# Fitting a nanobody to thioredoxin

Beside the active site of thioredoxin, a small redox protein, lies a surface made of an exposed tryptophan, a hydrophobic patch and a run of acidic residues. The nanobody followed here covers that surface on an animal thioredoxin. All structures and binding effects below are computed, not measured.

Target sequence: MGDHGNVKIVTDKSDLEKILKDAGGKLVIIDFSAKWCGPCKNIHPKYTALSSQYSDAVFLTVDVDDAEEIAAAYDVSSMPTFVFVKNGKSVERFSGANPTKLEEMINKLK

Starting nanobody: ELQLVESGGGLVQAGGSLTVSCAASGRTSNIKSQGWSRQAPGKERELVAVIYRLGILSYADTVKGRFTISRDNAKNTLYLQMNSLKPEDTAMYYCAANVYGEGPTEYWGQGTQVTVSG

Computed backbone of the complex, before any changes:
């Protein structure tokens, strides 16, 4: 995929833990994805655009083929799955490529 | 090298069901994820269902709720159960695998034709 906007790709669990700690009270969104996931590809342009639009939130992508330890830790069972984290705690999640719901949730939780 | 051979395609009436299979042989221990893609005449190839090492599943929106991917590790065989078939499901169905290691990381079968009439 070409443009990632302000999306950071995370593969290492300790790096993720540091990002979550450093974010403090900022909203962190974790997109659990994979390159062979069609719906993930379909929503990716919107996710990238949102990362630029909501610059005071942290947008992450985790590829489940590359980051198995992270995917296991979050009990991901379908894709895409978006997990919303505040103050180091998962506060919401949903699955499916629903761009309207994604933006609504960011606005609610930011 | 990893080899993938599909079977089980055929002609089925709209609303019917069909299971396609993919037998894997060779270096099967390196498989990360496996899946099914389809290509209808004049259309781009579309990934429809994938199973990842941890049992994570993804489905294309066009087949979600109707298709089920599963794997029999003892037989090294991947399945796609297709229910509530529609004429737009007509396509060549390809098995694919993504593997660990250096060199080619994607492997594809030669495909099996599914035709949905009515």
């Amino acid at each position: 995929m070409g443009d990632h906007g302000n999306v950071k790709i995370v593969t290492d669990k300790s790096d993720l833990e540091k990002i979550l700690k450093d974010a403090g009270g900022k909203l962190v969104i974790i997109d659990f994805s994979a390159k062979w996931c069609g719906p993930c590809k379909n929503i990716h342009p919107k996710y990238t655009a949102l990362s630029s639009q909501y610059s005071d939130a942290v947008f992450l992508t985790v590829d489940v083929d590359d980051a198995e330890e992270i995917a296991a830790a979050y009990d991901v069972s379908s894709m895409p799955t978006f997990v919303f984290v505040k103050n180091g705690k998962s506060v919401e999640r949903f699955s499916g490529a629903n761009p309207t719901k994604l933006e609504e949730m960011i606005n609610k939780l930011k | 090298e990893l080899q993938l051979v599909e079977s089980g395609g055929g002609l089925v009436q709209a609303g019917g069901s069909l299971t396609v299979s993919c037998a894997a042989s060779g270096r099967t221990s390196n498989i990360k994820s496996q899946g099914w893609s389809r290509q209808a005449p004049g259309k781009e190839r579309e990934l429809v269902a994938v199973i990842y090492r941890l049992g994570i599943l993804s489905y294309a929106d066009t087949v979600k709720g109707r298709f089920t991917i599963s794997r029999d590790n003892a037989k090294n065989t991947l399945y796609l159960q297709m229910n509530s078939l529609k004429p737009e499901d007509t396509a060549m169905y390809y098995c694919a695998a993504n593997v660990y290691g250096e060199g080619p990381t994607e492997y594809w079968g030669q495909g099996t034709q599914v035709t949905v009439s009515g």

Numbering runs sequentially along each chain, not by an antibody scheme. At the start, the binder's L47, V50, A96, N98 and E106 gather around target W36. Its three binding loops, CDR1 to CDR3, together reach the target's acidic D65, D66 and E68, and CDR2 also covers target V76 and M79. Each mutant is built on and compared with the reference, the best design so far. Mutations are always in the binder.

## The CDR3 contacts

Is Y100→F affinity-enhancing, affinity-reducing or affinity-neutral?

Result: Neutral, by prediction, so the starting design remains the reference. This CDR3 tyrosine hydrogen-bonds to target E68. Phenylalanine lacks the hydroxyl, which suggests the bond adds little here, although the mutant's pose is uncertain.

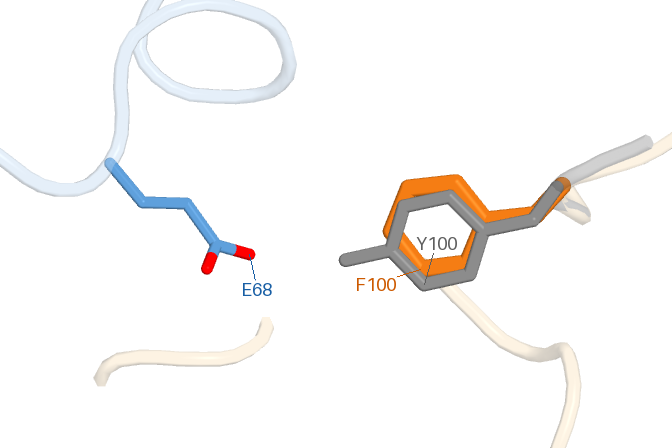
Y100→F beside target E68, with the old side chain gray, the new one orange and the target blue. Throughout, dashed lines are the polar contacts of just the one model drawn; the description keeps to bonds found in a majority of the models.

What happens to binding with N98→G?

Result: Predicted binding stays put, and so does the reference. N98 in CDR3 rests against target W36. Glycine removes the side chain, so that contact may be dispensable, but no reliable pose confirms this.

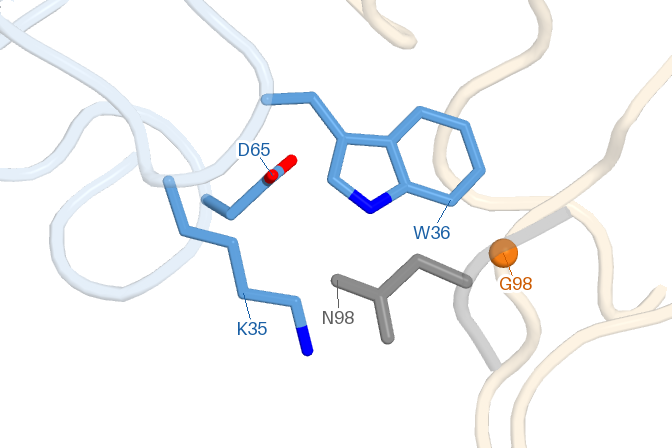
N98→G with target K35, W36 and D65.

## CDR2 and the hydrophobic patch

Does R53→E + S58→E make the association less stable?

Result: Yes, it is predicted to be less stable. In CDR2, R53 forms a salt bridge with target E68, while S58 grazes target C37 and M79. Neither glutamate can be placed with confidence, but repulsion from an already acidic surface is plausible.

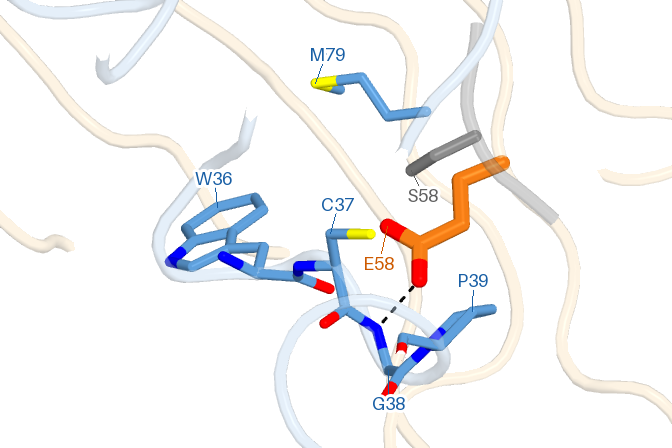
S58→E with target W36, C37, G38, P39 and M79.

Does I56→H make the nanobody less effective at binding?

Result: Yes, less effective as modelled. I56 in CDR2 nestles against target V64, V76 and M79. Where histidine settles is unclear, but a polar ring probably suits these greasy side chains less well.

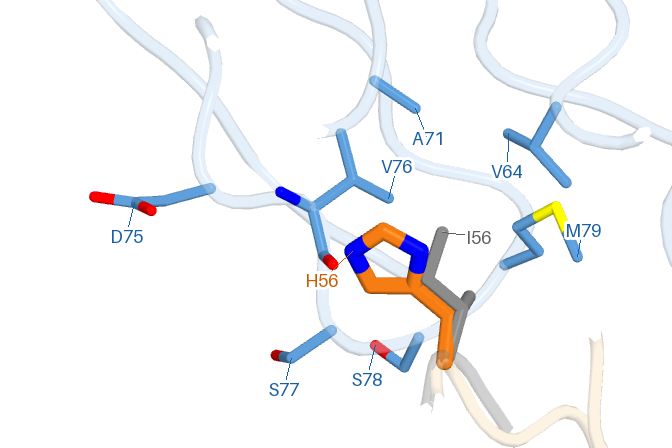
I56→H laid onto the reference pose, near target V64, V76 and M79.

How does I56→Y + Y59→F rate: affinity-enhancing, reducing or neutral?

Result: Affinity-reducing, in the prediction. Tyrosine may be too bulky for isoleucine's place on the hydrophobic patch, while Y59, also in CDR2, only brushes target P39. With paired mutations and no dependable pose, the cause stays open.

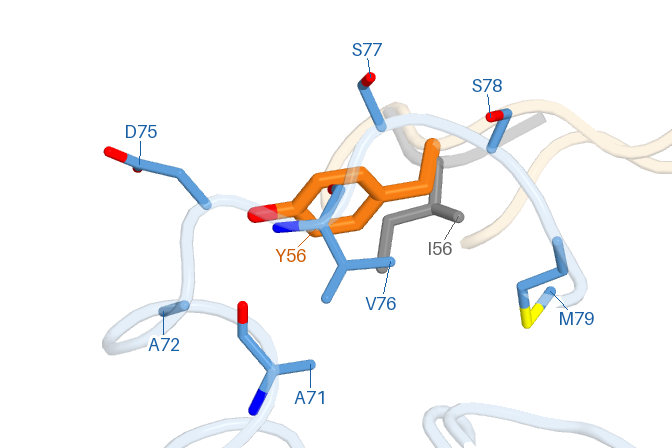
I56→Y laid onto the reference pose, near target A71, V76, S77 and M79.

## Between the tryptophan and the acidic stretch

If S33→K + A96→W goes in, what happens to binding?

Result: Computed binding decreases. S33 in CDR1 hydrogen-bonds to target D65, and A96 in CDR3 lies against target W36. The new contacts are unresolved, but these much larger side chains may crowd the interface, even though lysine's charge suits an aspartate.

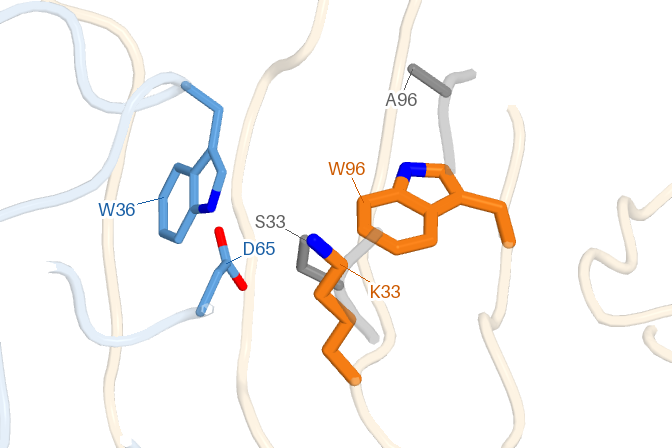
S33→K + A96→W with target W36 and D65.

Is the complex less stable with S33→I + L54→N?

Result: Yes, its expected stability falls. Isoleucine has no hydroxyl to offer target D65, and asparagine puts a polar group where the CDR2 leucine leans on E68 and A72 of a target helix. Either could matter, and the mutant's arrangement is uncertain.

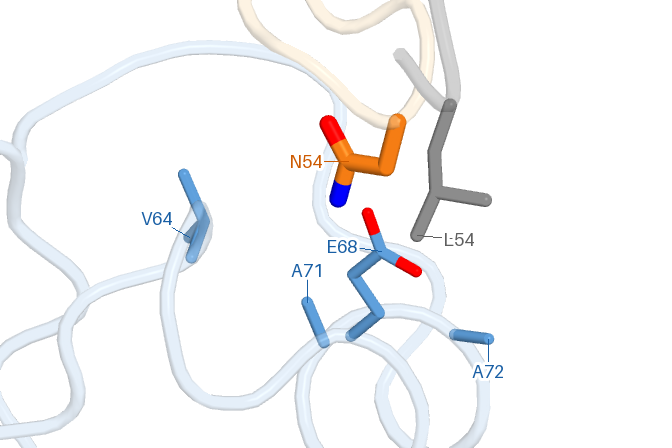
L54→N with target V64, E68, A71 and A72.

Does R53→H + N98→W leave the binder less effective?

Result: Yes, it is predicted to bind less well. Histidine is shorter than arginine and mostly uncharged, so it is unlikely to keep the salt bridge to target E68. The new tryptophan also adds bulk near target W36, though neither ring is reliably located.

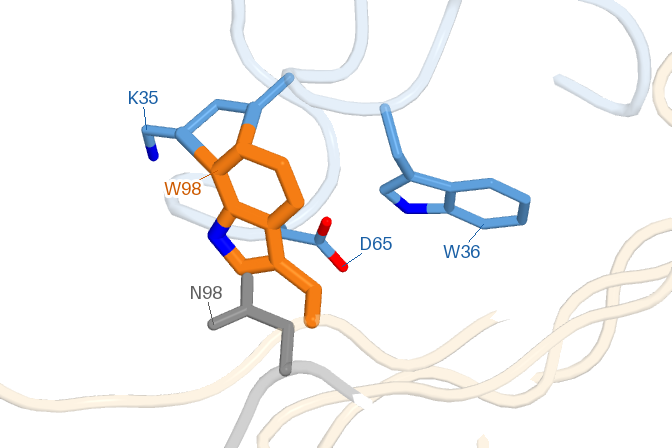
N98→W with target K35, W36 and D65.

Does S33→G + L57→I enhance affinity, reduce it or leave it alone?

Result: It reduces predicted affinity. Glycine removes the serine side chain beside target D65. L57 in CDR2 makes a backbone-to-backbone hydrogen bond with target S77, which isoleucine could in principle keep. Without a trustworthy pose, its survival is unknown.

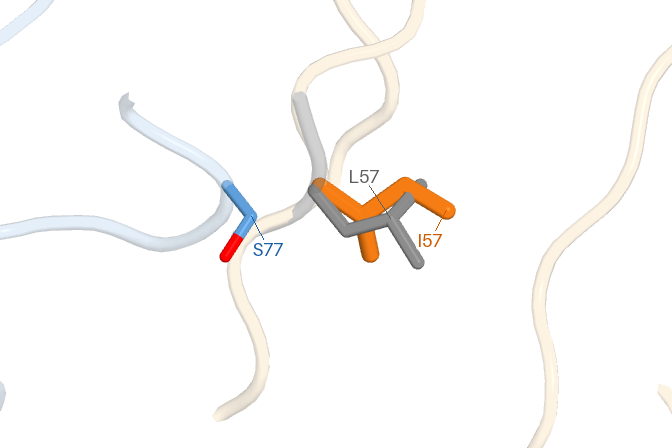
L57→I beside target S77.

How does binding respond to Y52→R + S58→T?

Result: Modelled binding decreases. Y52 in CDR2 lies across target A34, V64, D65 and M79, whereas S58 makes only glancing contact. A flexible, charged arginine may be a poor substitute for that broad ring, but it is not tested alone and its position is unsettled.

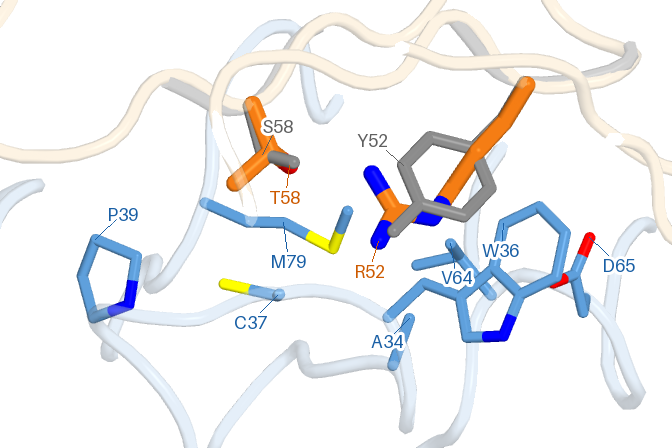
Y52→R + S58→T laid onto the reference pose, near target A34, C37, V64, D65 and M79.

## Across the binding loops

Does Y59→L destabilize the association?

Result: No, computed stability is about the same, and the mutation is not kept. Y59 only skims target P39, so its ring probably contributes little. The leucine's own contacts are undetermined.

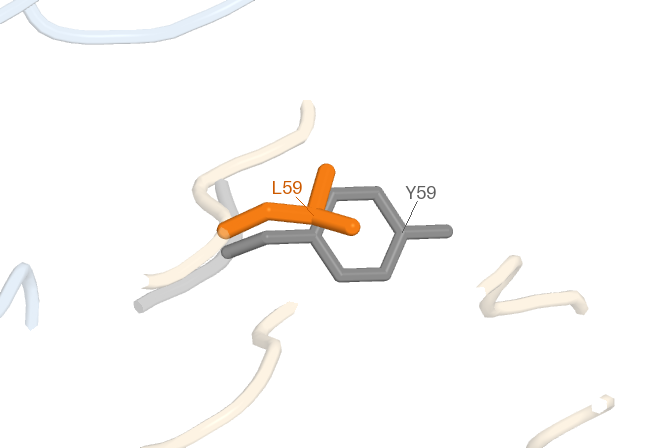
Y59→L, with no target residue close enough to draw.

Is the binder less effective with I56→F + A96→P?

Result: Yes, weaker binding is expected. Another ring replaces isoleucine at the hydrophobic patch, while proline constrains the CDR3 backbone next to target W36. Either might spoil the fit, and no firm pose separates the possibilities.

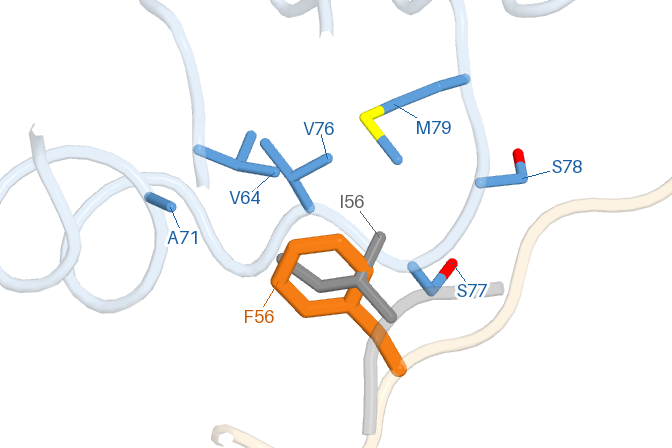
I56→F with target V64, V76, S77 and M79.

Which describes S33→E + R53→L: affinity-enhancing, reducing or neutral?

Result: Affinity-reducing, as computed. The pair puts a negative charge near target D65 and removes the positive partner of target E68. The geometry is uncertain, but both changes plausibly worsen the charge match.

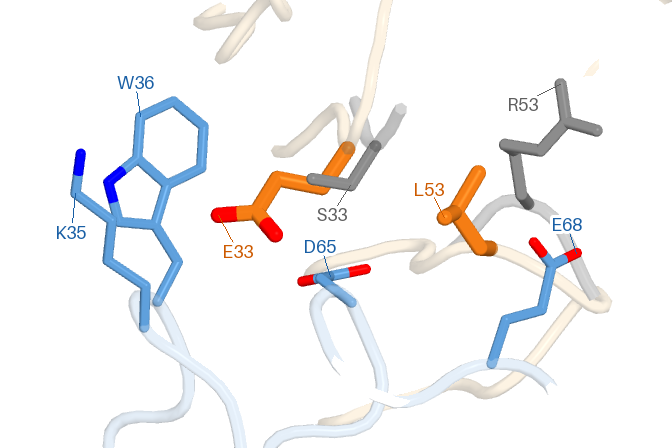
S33→E + R53→L with target K35, W36, D65 and E68.

What does T105→F do to binding?

Result: Predicted binding decreases, leaving the starting design as the reference. T105 in CDR3 has no lasting contact with the target, and the phenylalanine cannot be reliably positioned. The contacts do not explain this loss.

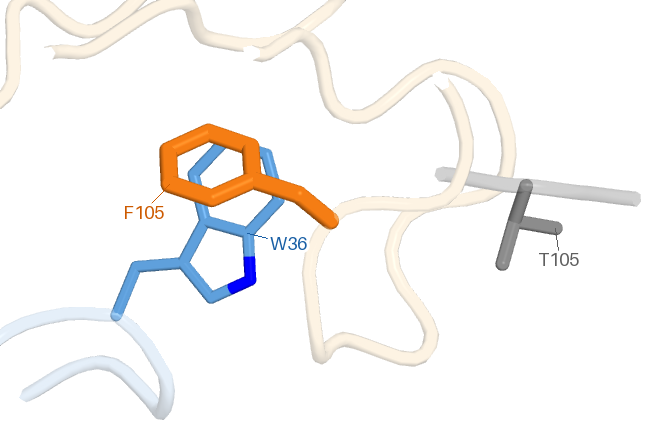
T105→F laid onto the reference pose, with target W36.

## CDR1 and the target's aspartates

Does K32→R + G101→K make the association less stable?

Result: No, it is predicted to become more stable, and this mutant is the new reference. In CDR1, arginine keeps lysine's salt bridge to target D66 and also rests against target D65. K101 in CDR3, like the glycine before it, finds no steady partner, though its charge might help near an acidic surface. Neither mutation can be credited alone.

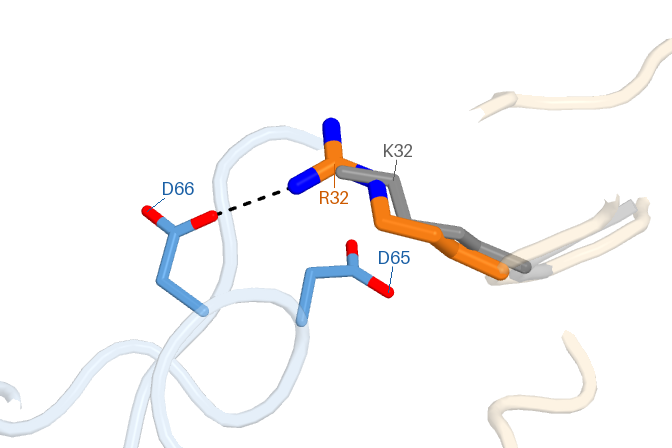
K32→R with target D65 and D66.

Does R32→G render the binder less effective?

Result: No, it is predicted to be far more effective, and it becomes the reference with K101 retained. Glycine gives up the salt bridge to target D66 and hardly reaches target D65. Elsewhere, binder S33 gains contact with target W36 and a backbone hydrogen bond to target D65, and binder Y52 gains a hydrogen bond to the backbone of target K35.

In exchange, binder Y52 and I56 lose touch with target V64, and binder L57 loses its backbone bond to target S77. Glycine's small size and flexibility may let the interface settle differently, in a way that outweighs the salt bridge either lysine or arginine provides.

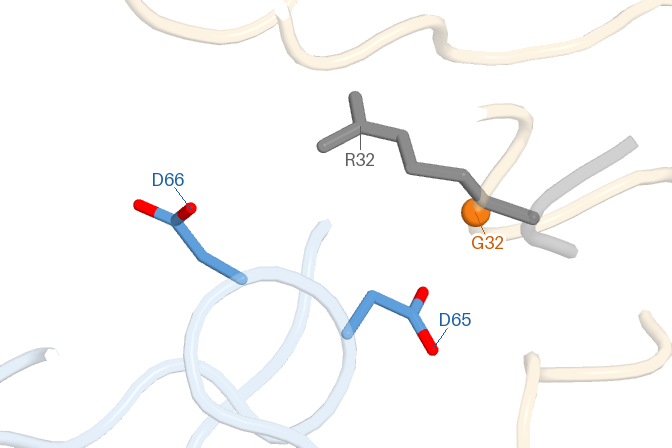
R32→G with target D65 and D66.

## The target's helix and tryptophan

Is R53→K + L54→A enhancing, reducing or neutral for affinity?

Result: Strongly affinity-reducing, by prediction. Lysine keeps the salt bridge to target E68 but loses arginine's hydrogen bond to the backbone of target D65. Alanine gives up leucine's contacts with target E68, A71 and A72, and binder Y52 loses its bonds to the backbone of target K35 and W36. Keeping the charge is apparently not enough to hold this part of CDR2 in place.

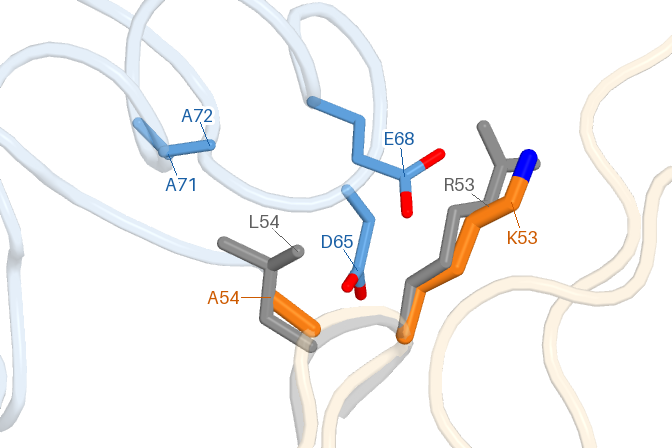
R53→K + L54→A with target D65, E68, A71 and A72.

What happens to binding when V50→Y is introduced?

Result: Computed binding decreases sharply. V50 in CDR2 is part of the cradle for target W36. The mutant yields no convincing pose, but the much larger tyrosine probably takes up room that the tryptophan needs.

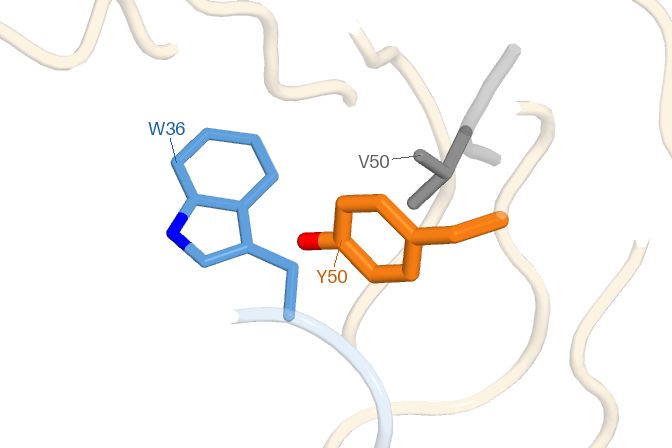
V50→Y beside target W36.

Does S33→T + A97→Y make the complex less stable?

Result: Yes, less stable as modelled, so the reference stands. Threonine keeps serine's contact with target W36 and its backbone bond to target D65, and adds a further hydrogen bond to that aspartate. Position 97 in CDR3 only grazes target W36, before and after. These contacts do not account for the decline.

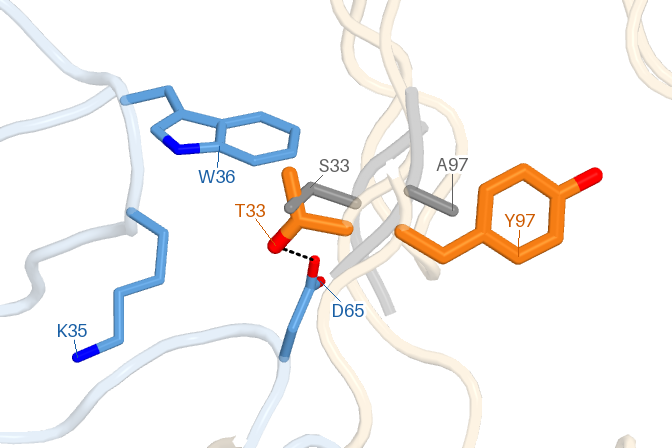
S33→T + A97→Y with target K35, W36 and D65.

## The whole interface

The best design overall carries K32→G + G101→K relative to the start. It is predicted to bind far better, with moderate confidence in its modelled interface.

Final nanobody: ELQLVESGGGLVQAGGSLTVSCAASGRTSNIGSQGWSRQAPGKERELVAVIYRLGILSYADTVKGRFTISRDNAKNTLYLQMNSLKPEDTAMYYCAANVYKEGPTEYWGQGTQVTVSG

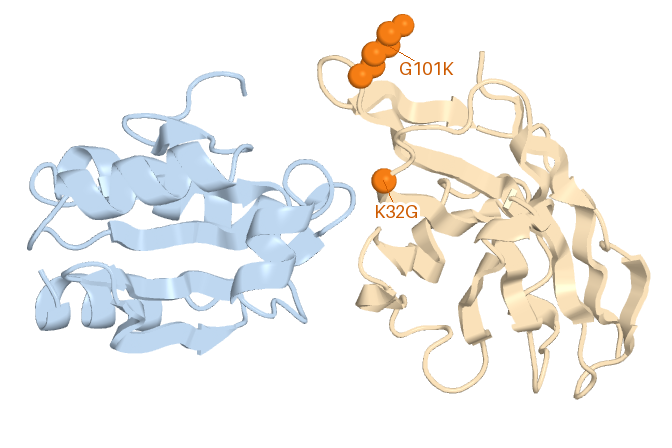
The final complex, with the target pale blue, the binder pale orange and side chains that differ from the start as orange spheres.

The predictions favor a binder that cradles target W36 with S33, L47, V50, A96, N98 and E106, keeping a compact hydrophobic side chain at position 50. CDR2 carries much of the rest. Its aromatic Y52 bonds to the target backbone, its positive R53 engages target D65 and E68, and its aliphatic L54 and I56 cover the helix and the hydrophobic patch. Of these four, only I56 is tested alone.

In CDR1, the favored residues are glycine at 32 and serine at 33, though every replacement of that serine comes with a second mutation. In CDR3, Y100 ends up against target D63, D65 and D66, while the separate value of K101 is unknown. Positions 59, 98 and 100 each tolerate a substitution in the starting design.

The predictions argue against large rings at binder positions 50, 56 and 105. More tentatively, they argue against bulk at 96, small or polar residues at 54, replacing the arginine at 53, and bringing negative charge to this acidic face of thioredoxin.